Mutating a minibinder against cystatin-B

Target, cystatin-B from Clupeocephala: MFYMWTESEQFGIMSMTGMSSELQDAIPEVQIICRKIRPHAEIQAGKNYYVFIAVKYKTQLVNGTNYFIKVHVGGDEYVHLRVYESLPHAGSKLELCGIQMSKTRFDPVEFF

Starting design, a 94-residue minibinder: SKIREIRIKFFDAVAEIMEELFEGGGGSSNARKLYAALLRFYLAVENGDEEDEDEDEKDVKKFLKLFKKSKIEDEKLIKLVKKLVKLFKEIRKQ

This is the structural model for those sequences.
């Protein structure tokens, strides 16, 4: 006896993986991520930023969460971060996966 | 310059308030509303020019109204908010 799945059920299962959010205003949890990641971002950028305030972000579900964060770093300068956070049972560990430097207020947050 | 120094102190004060809001009750509905209002205020000041001063005042008033309604008794947070308002007024004078 084998288990039959409809295409609708299989499609529903596949569409739940890799879900991403719309661009959102930063929330306290995202600012905490930025505070923890800031030293790594500054090392990778080769700069010490005056401030490090998350302003916008979006997410992508990937057996954990990718955060794509627009961060104000002083004056008219922004950076975009990609930060991976593992699932809670895996310790919610943070990894800086990439940084896009020299962004402006108007540059869109894109997946990268 | 003096204006740049005052603005840096303002941004630092905002960052301290954001951190204190999270530690003091970061998951509550009131703390989240205050955080959102503070971020809009921050962005208004960061992006504001002389023509947009009325919008800056609107965002400041909204933040302060929500702060009063929250009835927060955290002494550190209250001092930080007072410092923020003082720095905002200094920026407006420049």

The site spanned a target helix bearing Pro28, Ile32 and Arg35, strands bearing Ile53, Val55 and His72, and nearby loops. From its first helix, the binder laid Phe11, Met18 and Phe22 on this surface, and from its second, Tyr35, Leu39, Tyr42 and Leu43. Binder Glu19 and Arg32 formed salt bridges with target Arg35 and Glu29, respectively.

Binding was never measured, and every structure and effect described here came from a predictive model. Each variant was built on the current lead, initially the starting design, and compared with it.

Glu46Arg, in the binder's second helix, was expected to hurt. The glutamate had hydrogen-bonded to target His72 while lying near the like-charged Asp76. Arginine kept that bond, formed a salt bridge with Asp76 and added hydrogen bonds to target Tyr78 and the Gly75 backbone. These apparently favorable contacts did not explain the result.

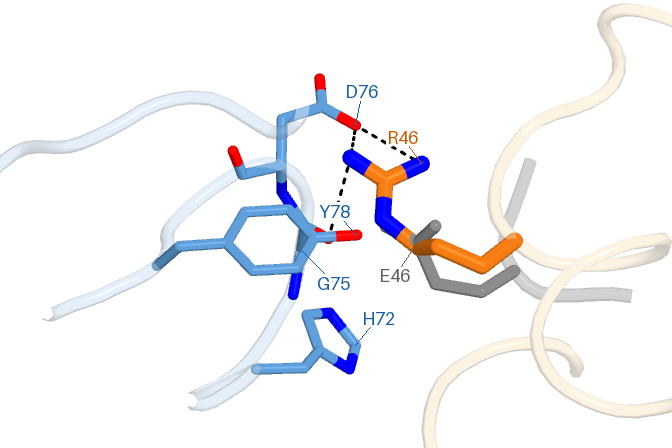
Glu46Arg, with the old side chain in gray, the new one in orange and target His72, Gly75, Asp76 and Tyr78 in blue. In every panel, a dashed line is a polar contact in that particular model; only those that persist from model to model count as bonds in the text.

Glu46Gly was also expected to hurt. Glycine gave up the contact with target His72 and only grazed Arg105. The binder shifted, and its Glu19 lost the salt bridge to target Arg35. Removing the side chain may have cost both interface support and helix stability.

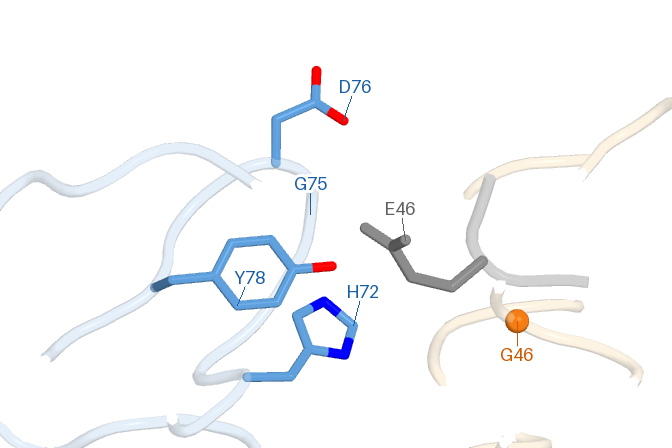
Glu46Gly with target His72, Gly75, Asp76 and Tyr78.

For Tyr42Thr, one turn earlier in the helix, the prediction was unfavorable. Tyrosine had rested against target Ile53 and His72 and hydrogen-bonded to the histidine, whereas threonine made no lasting contact. The binder moved and its Asn47 parted from target Arg105, suggesting that the large ring helped position the helix.

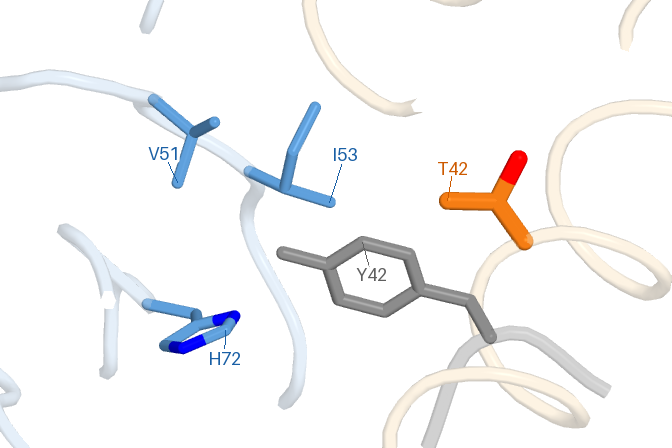
Tyr42Thr with target Val51, Ile53 and His72.

Ile8Asn, in the first helix, was expected to help greatly. Isoleucine had made no consistent contact, but asparagine settled against target Tyr50, as did binder Asp12. Binder Phe22 reached target Gln31, while binder Glu46 met target Tyr78 and lost its hydrogen bond to His72. A polar side chain may have suited this edge of the interface better than a branched hydrocarbon. This variant became the current lead.

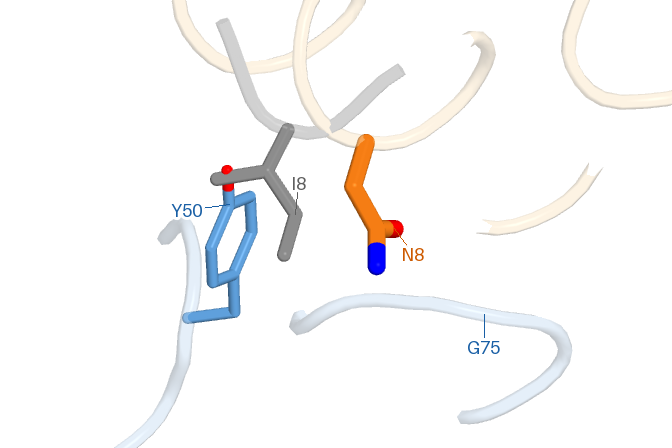
Ile8Asn with target Tyr50 and Gly75.

Together, Tyr35Asn and Tyr42Gln in the second helix were expected to hurt badly. Binder Tyr35 had covered target Ile27, Pro28 and Gln31, and Tyr42 had covered target Ile53 and His72. With small amides replacing both rings, the binder could not be placed reliably. Lost packing was a plausible cause, though neither mutation could be blamed individually.

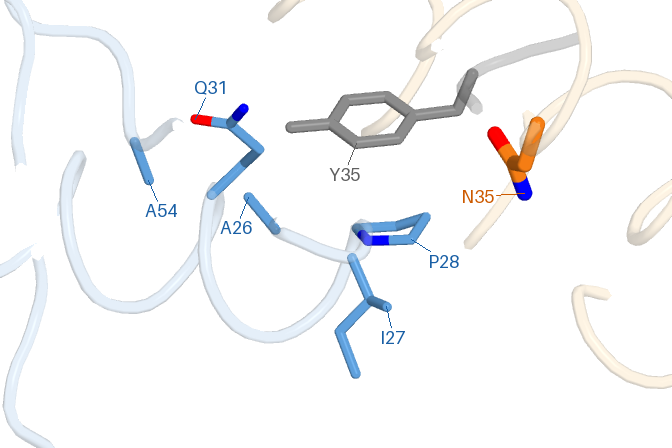
Tyr35Asn with target Ala26, Ile27, Pro28, Gln31 and Ala54.

Pairing Tyr35Met with Asp59Ala, in the third helix, was expected to help. Of the tyrosine's partners, methionine retained only target Pro28, whose nonpolar ring suits a flexible hydrophobic neighbor. Position 59 had no stable target contact in either form. Binder Ala15 and Ala36 gained packing against target Val51 and Pro28, respectively, while binder Asn8 eased away from target Tyr50 and binder Met18 left target Ile53. The credit could not be divided, and both mutations joined Ile8Asn in the current lead.

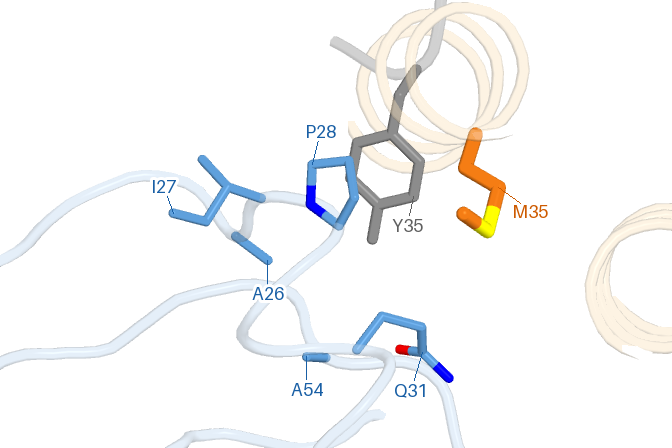
Tyr35Met with target Ala26, Ile27, Pro28, Gln31 and Ala54.

Glu73Lys, in a binder loop, was expected to make little difference. Neither residue engaged the target, which probably explained why reversing the charge was tolerated. The mutation was not kept.

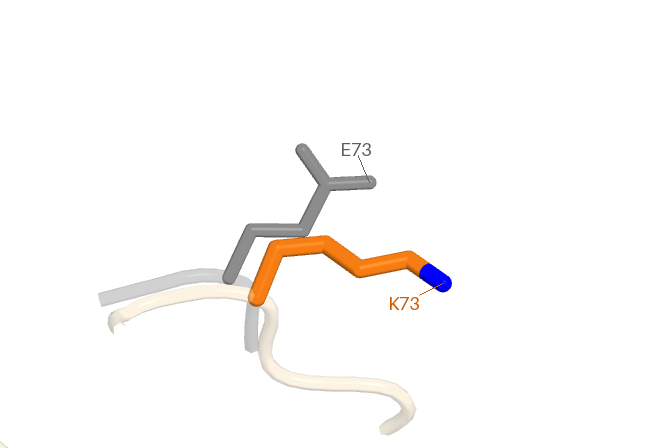
Glu73Lys, with no target residue near enough to draw.

A variant combining the reversion Asn8Ile with Glu46Asp was expected to hurt considerably. Asparagine had brushed target Tyr50 and Gly75, whereas isoleucine lay against Gly75 and Asp76. At binder position 46, the shorter aspartate formed a salt bridge with target Arg105 but lost the hydrogen bond that glutamate now made to target Tyr78. Binder Phe11 and Met35 also lost packing. Undoing a helpful mutation probably contributed, but the two effects were not separated.

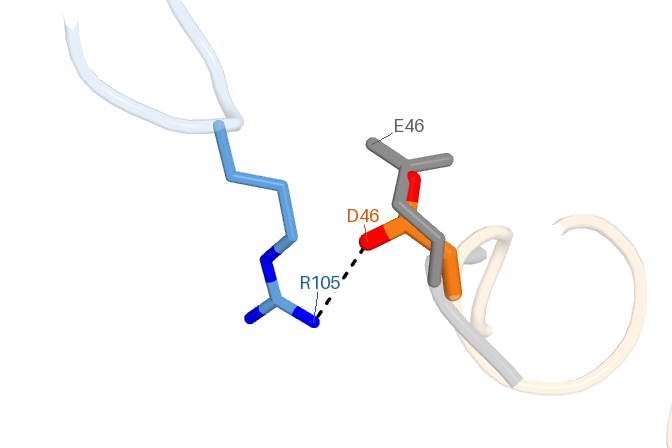
Glu46Asp with target Arg105, the old binder overlaid on the new pose.

Glu46Tyr alone carried a large predicted penalty. Glutamate had lain against target Tyr78 and Arg105, hydrogen-bonding to the former, while tyrosine only skimmed them. Binder Asp12 and Leu39 lost contacts as well. The bulky, rigid ring may have been unable to fit closely here.

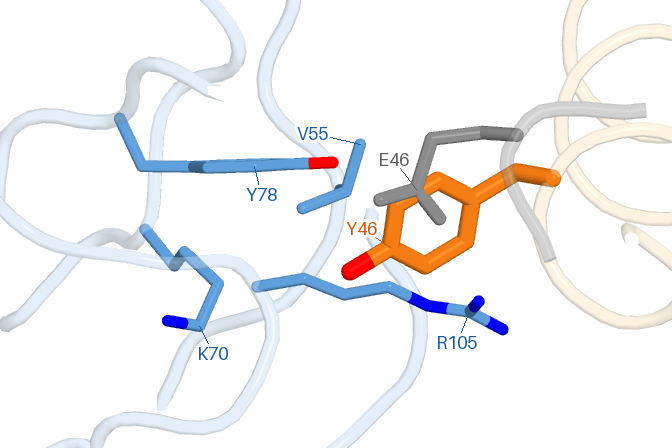
Glu46Tyr with target Val55, Lys70, Tyr78 and Arg105.

Arg4Lys in the first helix, combined with Glu46Ala, was expected to hurt severely. Neither new residue held a target contact. The arginine had only grazed target Asp76, so the larger structural loss was the glutamate's hold on target Tyr78 and Arg105, which alanine was presumably too short to replace.

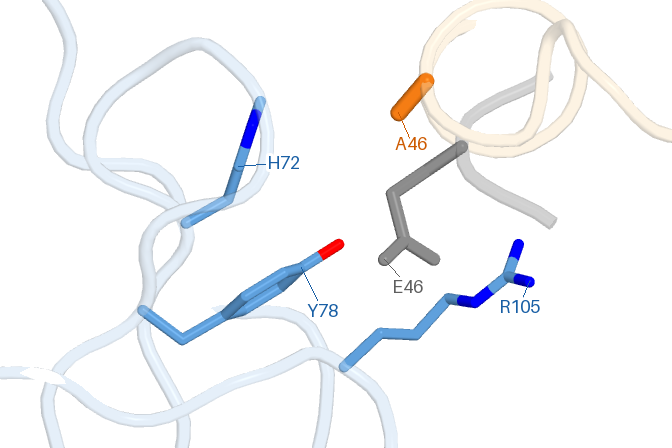
Glu46Ala with target His72, Tyr78 and Arg105.

Leu39Ile and Leu43Phe, on successive turns of the second helix, were together expected to do substantial harm. Position 39 moved from target Ile27 and Pro28 to Ala26, and position 43 from target Asp25 to Val55 and Lys56. Binder Ala15 and Ala36 lost their packing. Since both replacements were hydrophobic, shape seemed to matter at one or both positions.

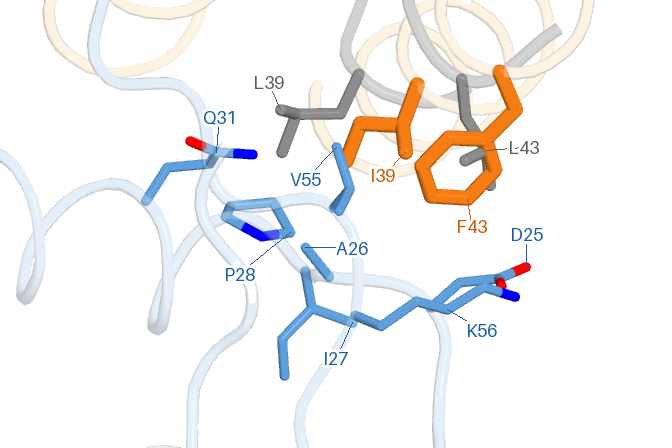
Leu39Ile and Leu43Phe with target Asp25, Ala26, Ile27, Pro28, Val55 and Lys56.

On its own, Arg4Lys was expected to be neutral, and it was not kept. Lysine turned a glancing contact with target Asp76 into a salt bridge, to no evident benefit. This result pointed to Glu46Ala as the likely source of harm when the two were paired.

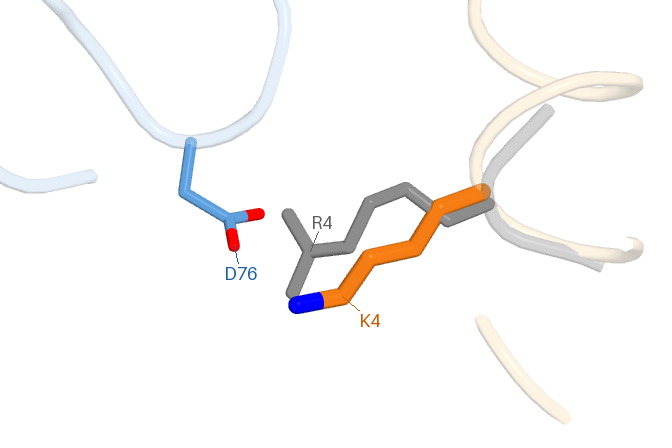
Arg4Lys with target Asp76.

Asp49Ala, in the second helix, was expected neither to help nor to hurt. Neither side chain made a persistent target contact, so there was apparently little to lose. The current lead kept its aspartate.

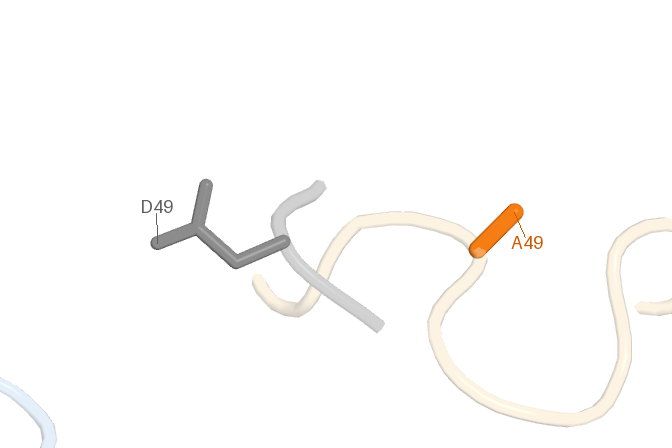
Asp49Ala, with the old binder overlaid on the new pose and no target residue near enough to draw.

Glu19Asp in the first helix and Ala36Thr in the second were jointly expected to hurt. Aspartate preserved the salt bridge to target Arg35, but threonine only brushed target Pro28, where alanine had fitted closely. Either the shorter acid or the bulkier, branched threonine could have been responsible.

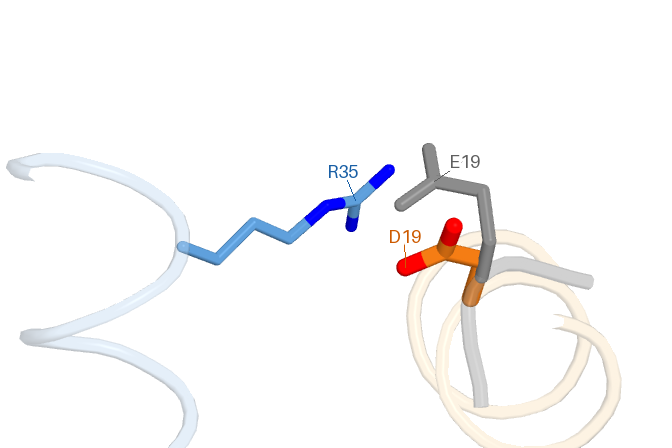
Glu19Asp with target Arg35.

With Glu19Tyr, the expected harm was large. Tyrosine lay against target Arg35 but, being uncharged, could not replace the salt bridge. Binder Ala15, Phe22 and Ala36 also lost contacts with target Val51, Gln31 and Pro28, respectively. The charge pair may have helped hold the binder in register.

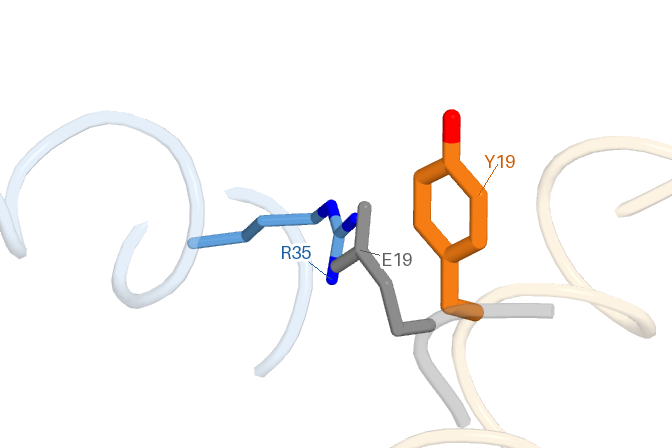
Glu19Tyr with target Arg35.

Glu46Lys was expected to hurt markedly. Lysine left target Tyr78 and Arg105 for His72, the Gly75 backbone and a salt bridge with Asp76, while binder Leu39 lost target Ile27 and Pro28. As with arginine, pairing with Asp76 did not pay, perhaps because a positive charge was poorly suited to the neighborhood of target Arg105.

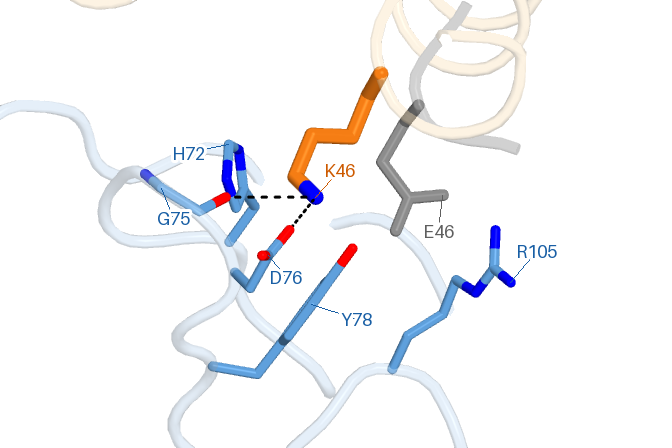
Glu46Lys with target His72, Gly75, Asp76, Tyr78 and Arg105.

Combining Leu39Ala with Leu43Asp was expected to hurt a great deal. Alanine gave up the leucine's packing against target Ile27 and Pro28. Aspartate gained a salt bridge to target Lys56 but placed a negative charge beside target Asp25. Both lost nonpolar surface and repulsion could have contributed.

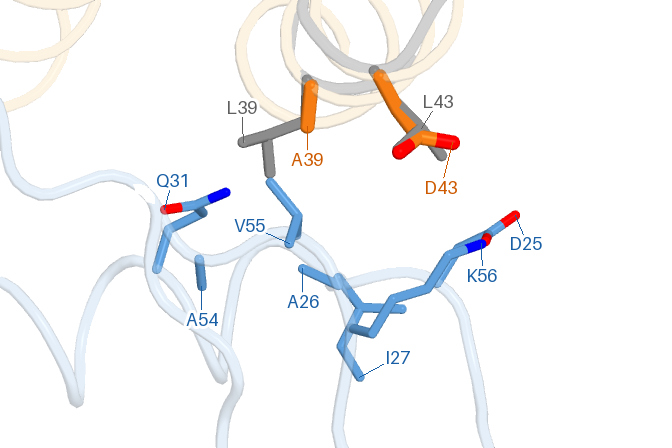
Leu39Ala and Leu43Asp with target Asp25, Ala26, Ile27, Gln31 and Lys56.

Asn8Ile together with Leu43Glu brought a large predicted setback. Isoleucine rested on target Tyr50, but binder Asp12 lost its own contact there. Glutamate found no lasting partner where leucine had met target Asp25. An acid may have been unwelcome near that aspartate, although the reversion at position 8 could also have explained the result.

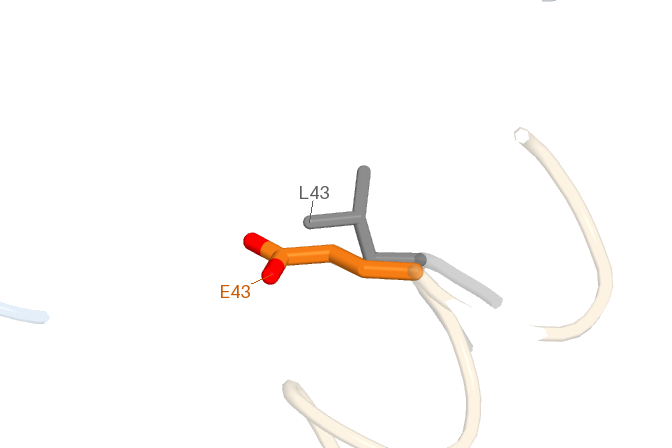
Leu43Glu, with the old binder overlaid on the new pose and no target residue near enough to draw.

Glu46Ile was expected to help. Isoleucine gave up the hydrogen bond to target Tyr78 but nestled against His72 and Arg105, and its backbone hydrogen-bonded to that arginine. Binder Asn8 gained packing and a backbone hydrogen bond with target Tyr50, and binder Phe11 regained target Val51. A compact hydrophobic side chain may have matched the histidine ring and the arginine's hydrocarbon stem better than charged, tiny or aromatic ones did. This variant became the current lead.

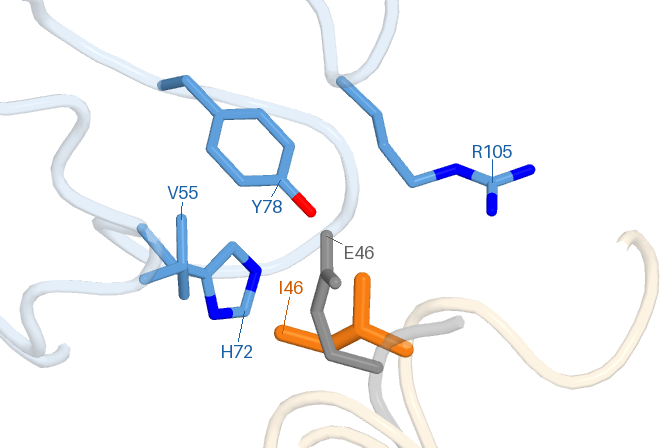
Glu46Ile with target Val55, His72, Tyr78 and Arg105.

The best design overall carried Ile8Asn, Tyr35Met, Glu46Ile and Asp59Ala. It was predicted to be far better than the starting design, and its interface was modelled with confidence.

Final design: SKIREIRNKFFDAVAEIMEELFEGGGGSSNARKLMAALLRFYLAVINGDEEDEDEDEKAVKKFLKLFKKSKIEDEKLIKLVKKLVKLFKEIRKQ

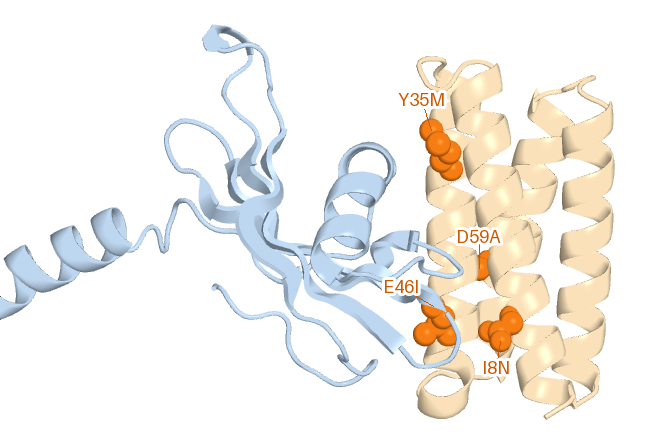
The final complex, with the target in pale blue, the binder in pale orange and the mutated side chains as orange spheres.

Against this target, the predictions favored a largely hydrophobic face on the binder's second helix. Met35, Ala36 and Leu39 gathered around target Pro28, binder Tyr42 spanned target Ile53, Val55 and His72, and binder Leu43 lay against target Asp25 and Lys56. At position 46, medium-sized, nonpolar isoleucine did best among the residues tried. On the first helix, the predictions favored asparagine over isoleucine at position 8, beside target Tyr50, and an acidic Glu19 opposite target Arg35. Binder Phe11 and Phe22 supplied aromatic packing, though neither was varied. Further salt bridges joined binder Arg32 to target Glu29, binder Arg40 to target Asp25, and binder Asp49 and Glu50 to target Arg105, but their value in the final design was untested.

The predictions disfavored shrinking Tyr42, replacing Glu19 with tyrosine, and putting a positive charge, a tiny residue or tyrosine at position 46. On evidence from paired mutations only, they also disfavored reshaping Leu39 and Leu43 or placing an acid at position 43. A new salt bridge was not enough to improve a design, and the favored variants were ones in which packing was also gained elsewhere along the interface.